# Side-chain swaps in a nanobody against phosphomevalonate dehydratase

The target was the small subunit of phosphomevalonate dehydratase from Methanosarcina mazei, and the binder was a 118-residue nanobody.

Target sequence: MIPIKFKGRTISRGCAEGEVLISRDPISFLGSVDPRTGIVVEEKHSLAGKSIKGKVLVFPHGKGSTVGSYVMYQLKKNEAAPAAIINLETEPIVAVGAIISEIPLVDMLEKDPYEFLKDGDTVLVNGSEGYIELLKQGEGQAKK

Starting binder: QWQLVESGGGLVQAGGSLRLSCTASGFTSRLALAGWYRQTAGNEREWVAFIFDGGETVYADSVKGRFTISRDNAKNTVYLQMNSLKPEDTAVYYCAAIAEANLRKLHWGQGTPVTVSS

The site on the target comprised the helical residues T66, V67, S69, Y70, Y73, P92, V96, I99 and I100, with R13, G64 and E91 in loops. Numbering is sequential along each chain and follows no antibody scheme.

All structures and effects on binding were a prediction model's estimates, presumably reasonable but never measured. Each trial applied one or more swaps to the template, meaning the best design up to that point.

## Trial 1: K105F

Binder K105, in CDR3, only grazed target P92. The K105F variant was predicted to hold the target about as strongly as the template, and the swap was not kept. The model could not place this variant reliably, so there was no evidence that the phenylalanine ring found a partner.

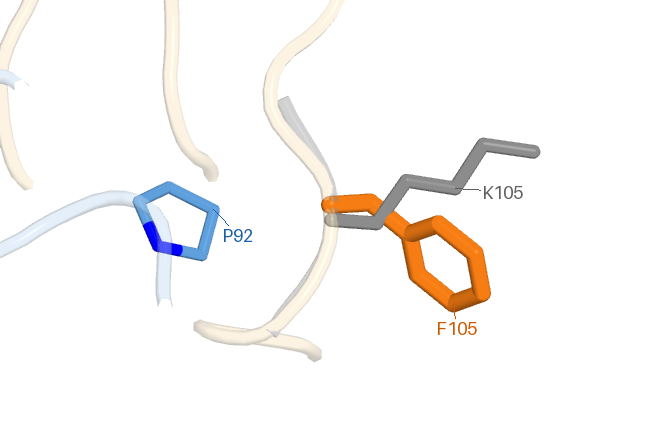
K105F beside target P92, with the old side chain in gray, the new one in orange and the target in blue. Only one of the repeated predictions is pictured each time, with dashes for its possible hydrogen bonds; only those that persist from model to model count as bonds in the text.

## Trial 2: A32L, V58A and I98V

In the binder, A32 of CDR1 lay against target T66, V58 of CDR2 against Y70, Y73 and I100, and I98 of CDR3 against P92 and I93. Together, A32L, V58A and I98V were computed to be unfavorable for binding, and the template stayed.

No dependable pose emerged. Leucine may have crowded T66, or alanine may have left the tyrosines poorly covered, but the trial could not separate the swaps.

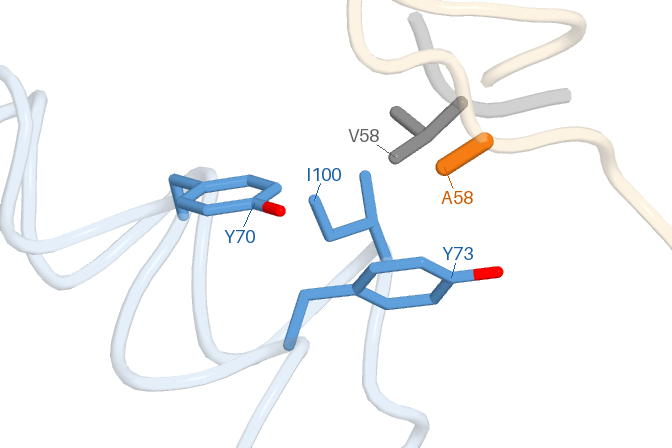
V58A with target Y70, Y73 and I100.

## Trial 3: A32T, F50L and L106I

Binder A32 touched target T66, F50 in CDR2 touched V96 and I100, and L106 in CDR3 touched P92. Under A32T, F50L and L106I, the predicted affinity moved downward, and the set was dropped.

The binder's position became uncertain. With three packing residues reshaped at once, the loss could not be assigned to any one of them.

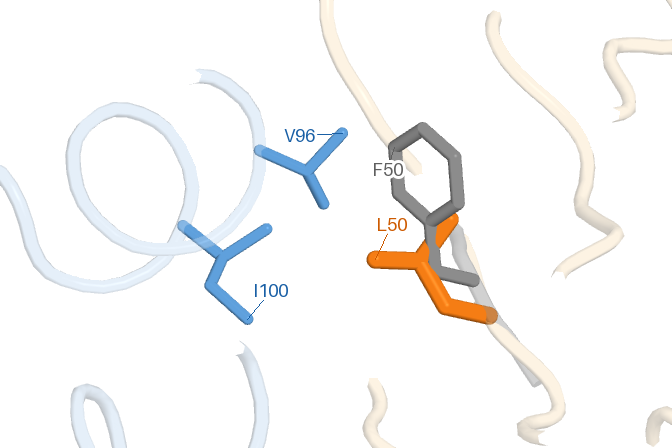
F50L with target V96 and I100.

## Trial 4: I98V

This swap removed one methyl group from binder I98, which rested on target P92 and I93. With I98V alone, binding was expected to stay level with the template, which was retained.

Valine reached the same two residues. Nearby, binder L33 picked up target I93, and binder L103 shifted from target T66 to G64. Either branched side chain apparently served here, which suggested that the loss in trial 2 involved the other swaps.

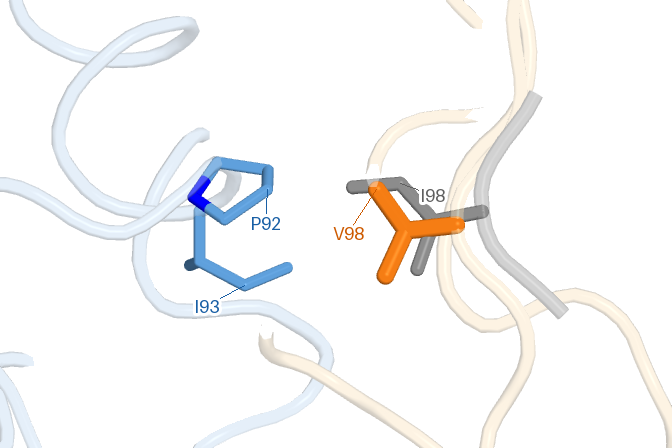
I98V with target P92 and I93.

## Trial 5: F52Y

Binder F52, in CDR2, sat against target S69, Y70 and I100. The model indicated that introducing F52Y would weaken binding, so phenylalanine stayed.

The variant had no trustworthy pose. Tyrosine adds only a hydroxyl at the ring tip, and one possible cost was burying that polar group without a hydrogen-bond partner.

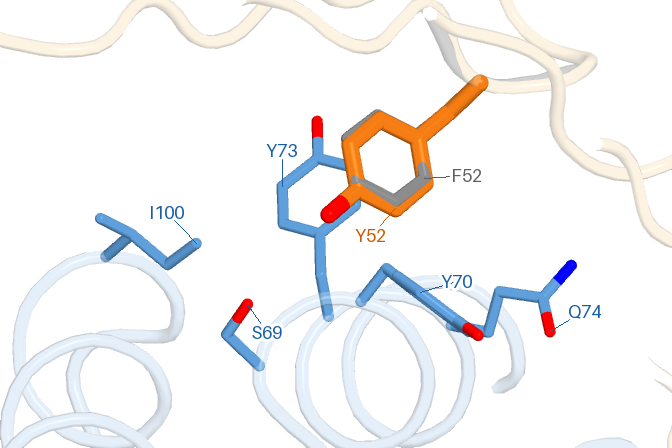
F52Y with target S69, Y70, Y73, Q74 and I100, the old binder laid onto the new pose.

## Trial 6: A99D

Binder A99, in CDR3, had no lasting contact with the target. The prediction placed A99D level with the template, and it was not carried forward.

Aspartate found no steady partner either, so its charge probably remained in solvent. Binder I98 lost target P92 and binder L103 lost target T66, at no evident cost.

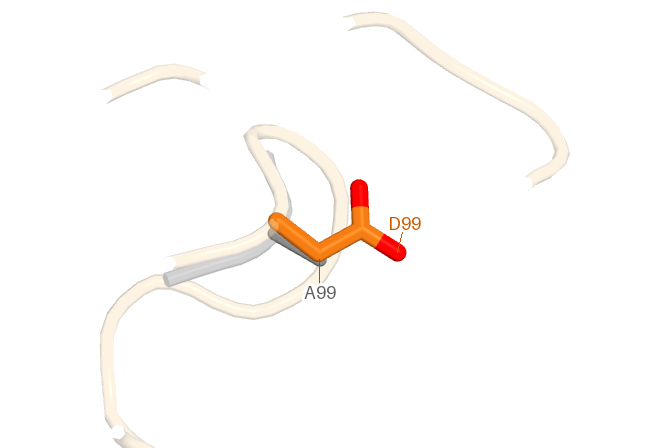
A99D, with no target residue near enough to be drawn.

## Trial 7: F50L, F52W and E56P

All three swaps fell in the binder's CDR2, where F50 touched target V96 and I100, F52 touched S69, Y70 and I100, and E56 touched Y70. In the triple variant, the modelled association with the target was stronger, and this design became the template.

W52 kept the phenylalanine's partners, added target V67, and hydrogen-bonded to S69 and the backbone of T66. L50 retained only I100, P56 still lay on Y70, and framework W47 lost target I99. Tryptophan offers a broader ring and an NH donor, which made it a plausible contributor, although this trial alone did not isolate it.

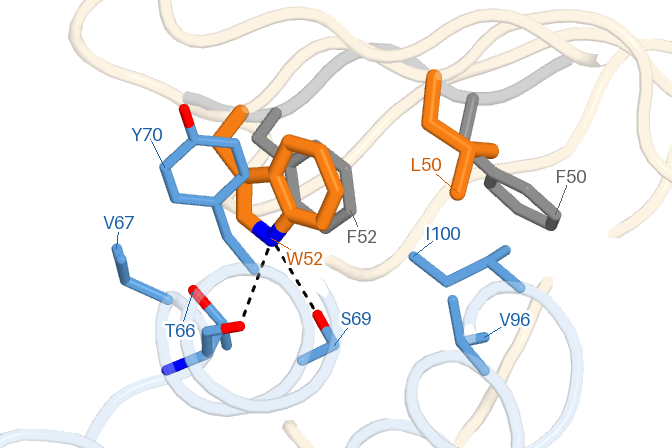
F52W and F50L with target T66, V67, S69, Y70, V96 and I100.

## Trial 8: A32T

The methyl group of binder A32 rested on target T66. A32T was predicted to be strongly favorable for binding and entered the template.

Threonine preserved that packing and added a hydrogen bond to T66, while binder W52 gave up its bond to target S69. The likely benefit was a small polar side chain that could pair with T66 without crowding it. The same swap had belonged to the losing set in trial 3, a reminder that a group's result need not apply to each member.

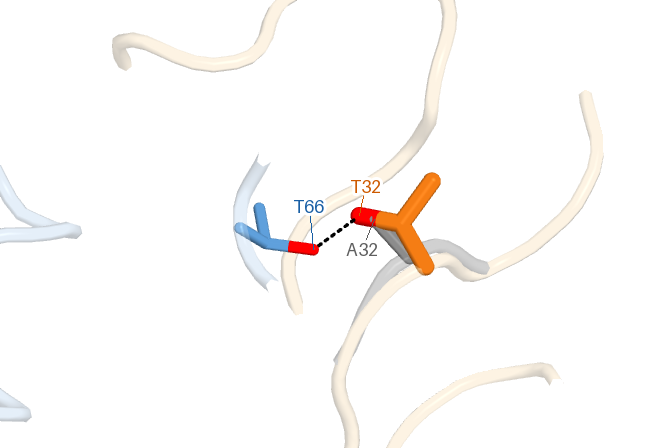
A32T with target T66.

## Trial 9: W52F

Binder W52 hydrogen-bonded to the backbone of target T66 and lay across T66, V67, S69, Y70 and I100. Under W52F, which restored the starting residue, the computed affinity fell steeply. Tryptophan was retained.

The model no longer settled on a binding arrangement. Phenylalanine is smaller and has no side-chain donor, so lost coverage and the lost hydrogen bond were both reasonable explanations.

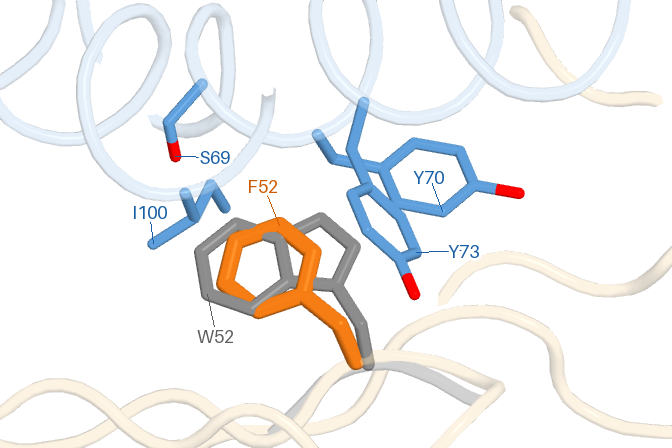
W52F with target S69, Y70, Y73 and I100, the old binder laid onto the new pose.

## Trial 10: L106Y

Binder L106 leaned on target P92. With L106Y, binding was expected to increase relative to the template, and the swap was carried forward.

The tyrosine lay against target V96 instead. Its longer, flat side chain may have fitted this nonpolar stretch of helix better. No hydrogen bond appeared, so the gain seemed to come from packing.

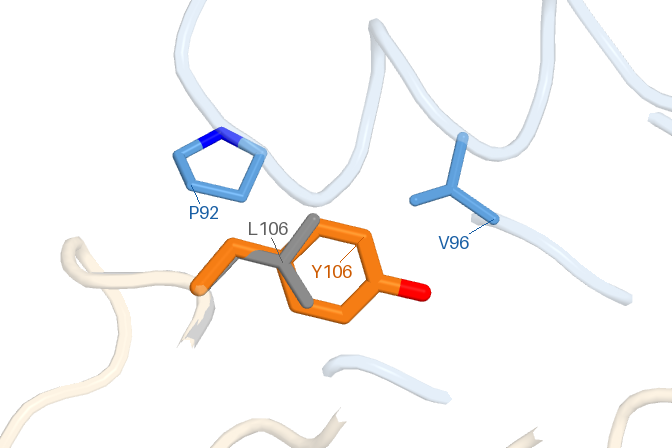
L106Y with target P92 and V96.

## Trial 11: W52F

W52F was applied again, now on the template carrying Y106. Binder W52 still bonded to the backbone of target T66 and touched T66, V67, S69, Y70 and I100. Introducing phenylalanine was predicted to weaken binding, and the template was unchanged.

This time the pose could be read: F52 touched only S69 and Y70, and the hydrogen bond was gone. New contacts from binder L33 to target T66 and binder I98 to target P92 apparently did not compensate. The penalty was smaller than in trial 9, perhaps because Y106 helped hold the binder in place.

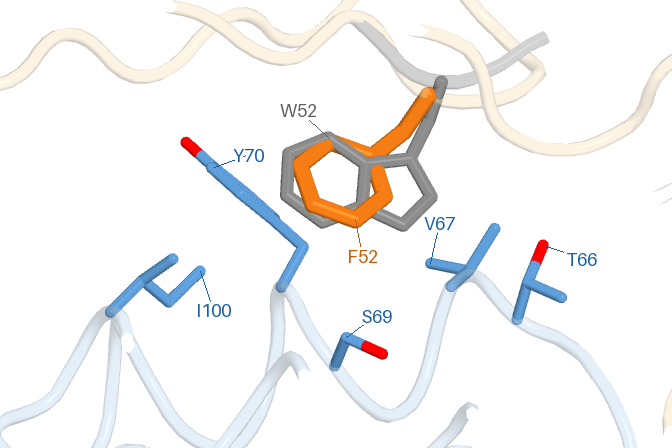
W52F with target T66, V67, S69, Y70 and I100.

## Trial 12: W52V

A short, branched valine replaced binder W52, which spanned the target surface from T66 to Y70 and I100. The prediction placed W52V far below the template, and it was discarded.

No reliable complex was obtained. Valine presumably could neither bridge that surface nor replace the hydrogen bond. Together with the phenylalanine and tyrosine results, this pointed to a specific preference for the indole ring.

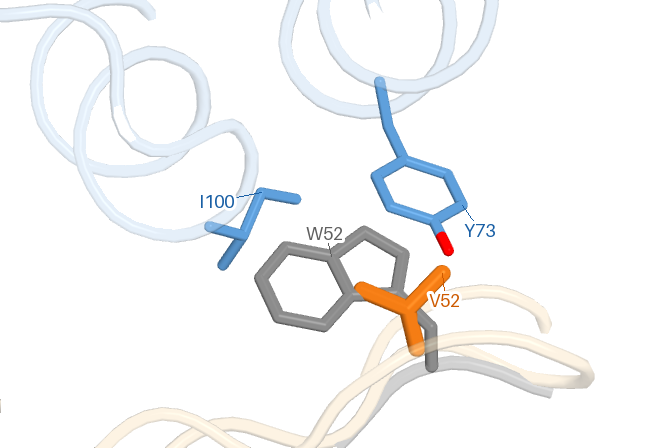
W52V with target Y73 and I100, the old binder laid onto the new pose.

## Trial 13: V58I, I98V and R104M

Binder V58 touched target Y70 and Y73, I98 now touched target T66, and R104 in CDR3 only brushed target E91 and P92. In the variant with V58I, I98V and R104M, predicted binding was far weaker than in the template, and none was kept.

I58 added target I100, V98 added P92, and M104 settled against E91. Binder L33 and Y106 also gained target T66 and P92, respectively. These added contacts did not explain the loss. Removing a positive charge near E91 or crowding position 58 might have mattered, but neither was tested alone.

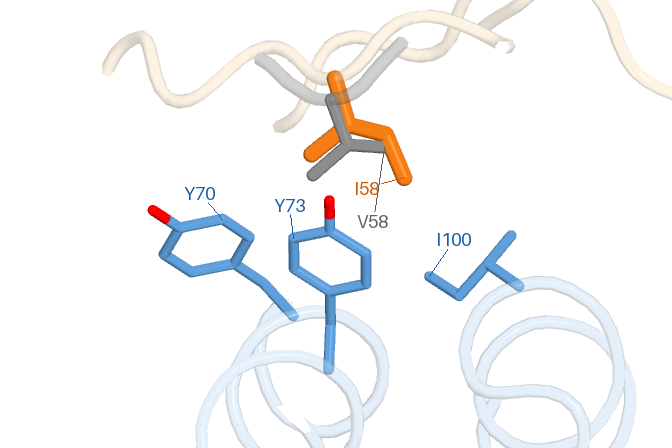
V58I with target Y70, Y73 and I100.

## Trial 14: W52F, V58L and Y59F

In the binder's CDR2, W52 covered the patch around target T66 and Y70, V58 met Y70 and Y73, and Y59 scarcely reached Y73. The combination of W52F, V58L and Y59F was computed to be strongly unfavorable for binding, and the template stood.

The pose was too uncertain to interpret. W52F had been costly by itself and could have accounted for much of the drop, leaving the effects of the other two swaps unknown.

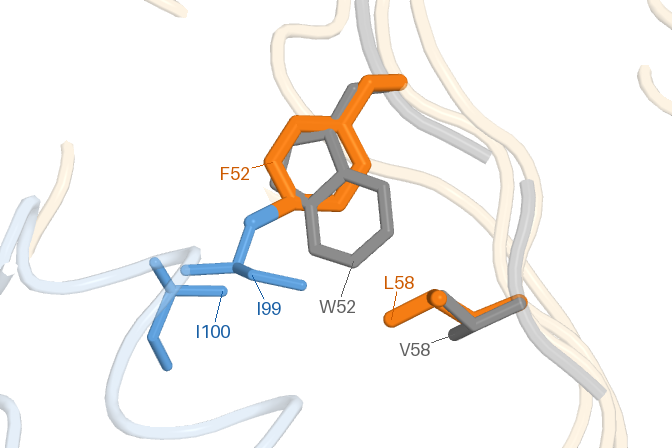
W52F and V58L with target I99 and I100, the old binder laid onto the new pose.

## Trial 15: L50F

Binder L50 touched target I100, and this swap restored the starting phenylalanine. Under L50F, the modelled affinity moved downward, so leucine stayed.

F50 reached both V96 and I100. Binder E44 gained packing against target R13, and binder I98 and Y106 against P92. Again, extra contacts did not account for the result. The larger ring may have disturbed the seating of nearby W52, though that remained an inference.

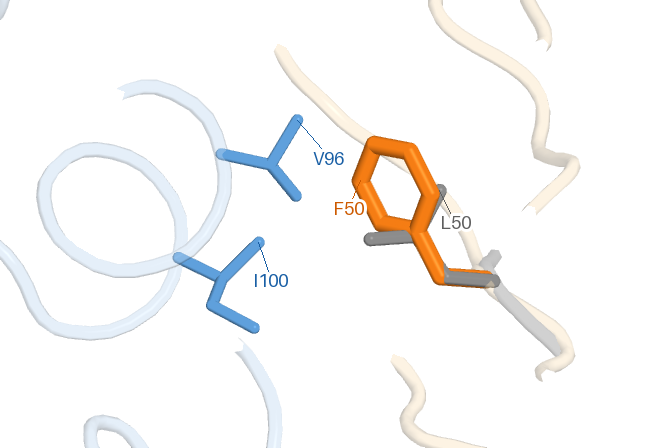
L50F with target V96 and I100.

## The final design

The best design was the template from trial 10, carrying A32T, F50L, F52W, E56P and L106Y. It was predicted to bind far better than the starting nanobody, and its interface was modelled with confidence.

Final binder: QWQLVESGGGLVQAGGSLRLSCTASGFTSRLTLAGWYRQTAGNEREWVALIWDGGPTVYADSVKGRFTISRDNAKNTVYLQMNSLKPEDTAVYYCAAIAEANLRKYHWGQGTPVTVSS

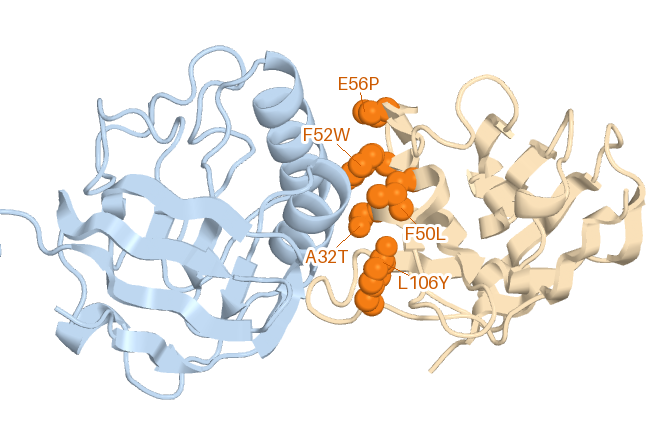
The whole final complex, with the target in pale blue, the binder in pale orange and the side chains that differ from the start as orange spheres.

## What this target wants from a binder

The predictions favored hydrogen bonds to target T66 surrounded by nonpolar packing. The clearest preferences were at two binder positions: a small hydroxyl-bearing threonine at 32, which bonded to T66, and tryptophan at 52, which bonded to the T66 backbone while covering V67, S69, Y70 and I100.

Around them, the predictions preferred leucine to phenylalanine at binder position 50, against target I100, and tyrosine to leucine at 106, against V96. Binder P56 and V58 lay on the target tyrosines, L33 on V96, W47 on I100 and I98 on T66, and E44 formed a salt bridge with target R13, although no trial showed these to be individually necessary. The single swaps at binder positions 98, 99 and 105 made little difference.

The predictions argued against any smaller residue at position 52, against restoring the ring at 50, and for caution at 58, where every change came within a losing set. They also gave no reason to pursue contacts for their own sake, since variants that touched more of the target could still be predicted to bind worse.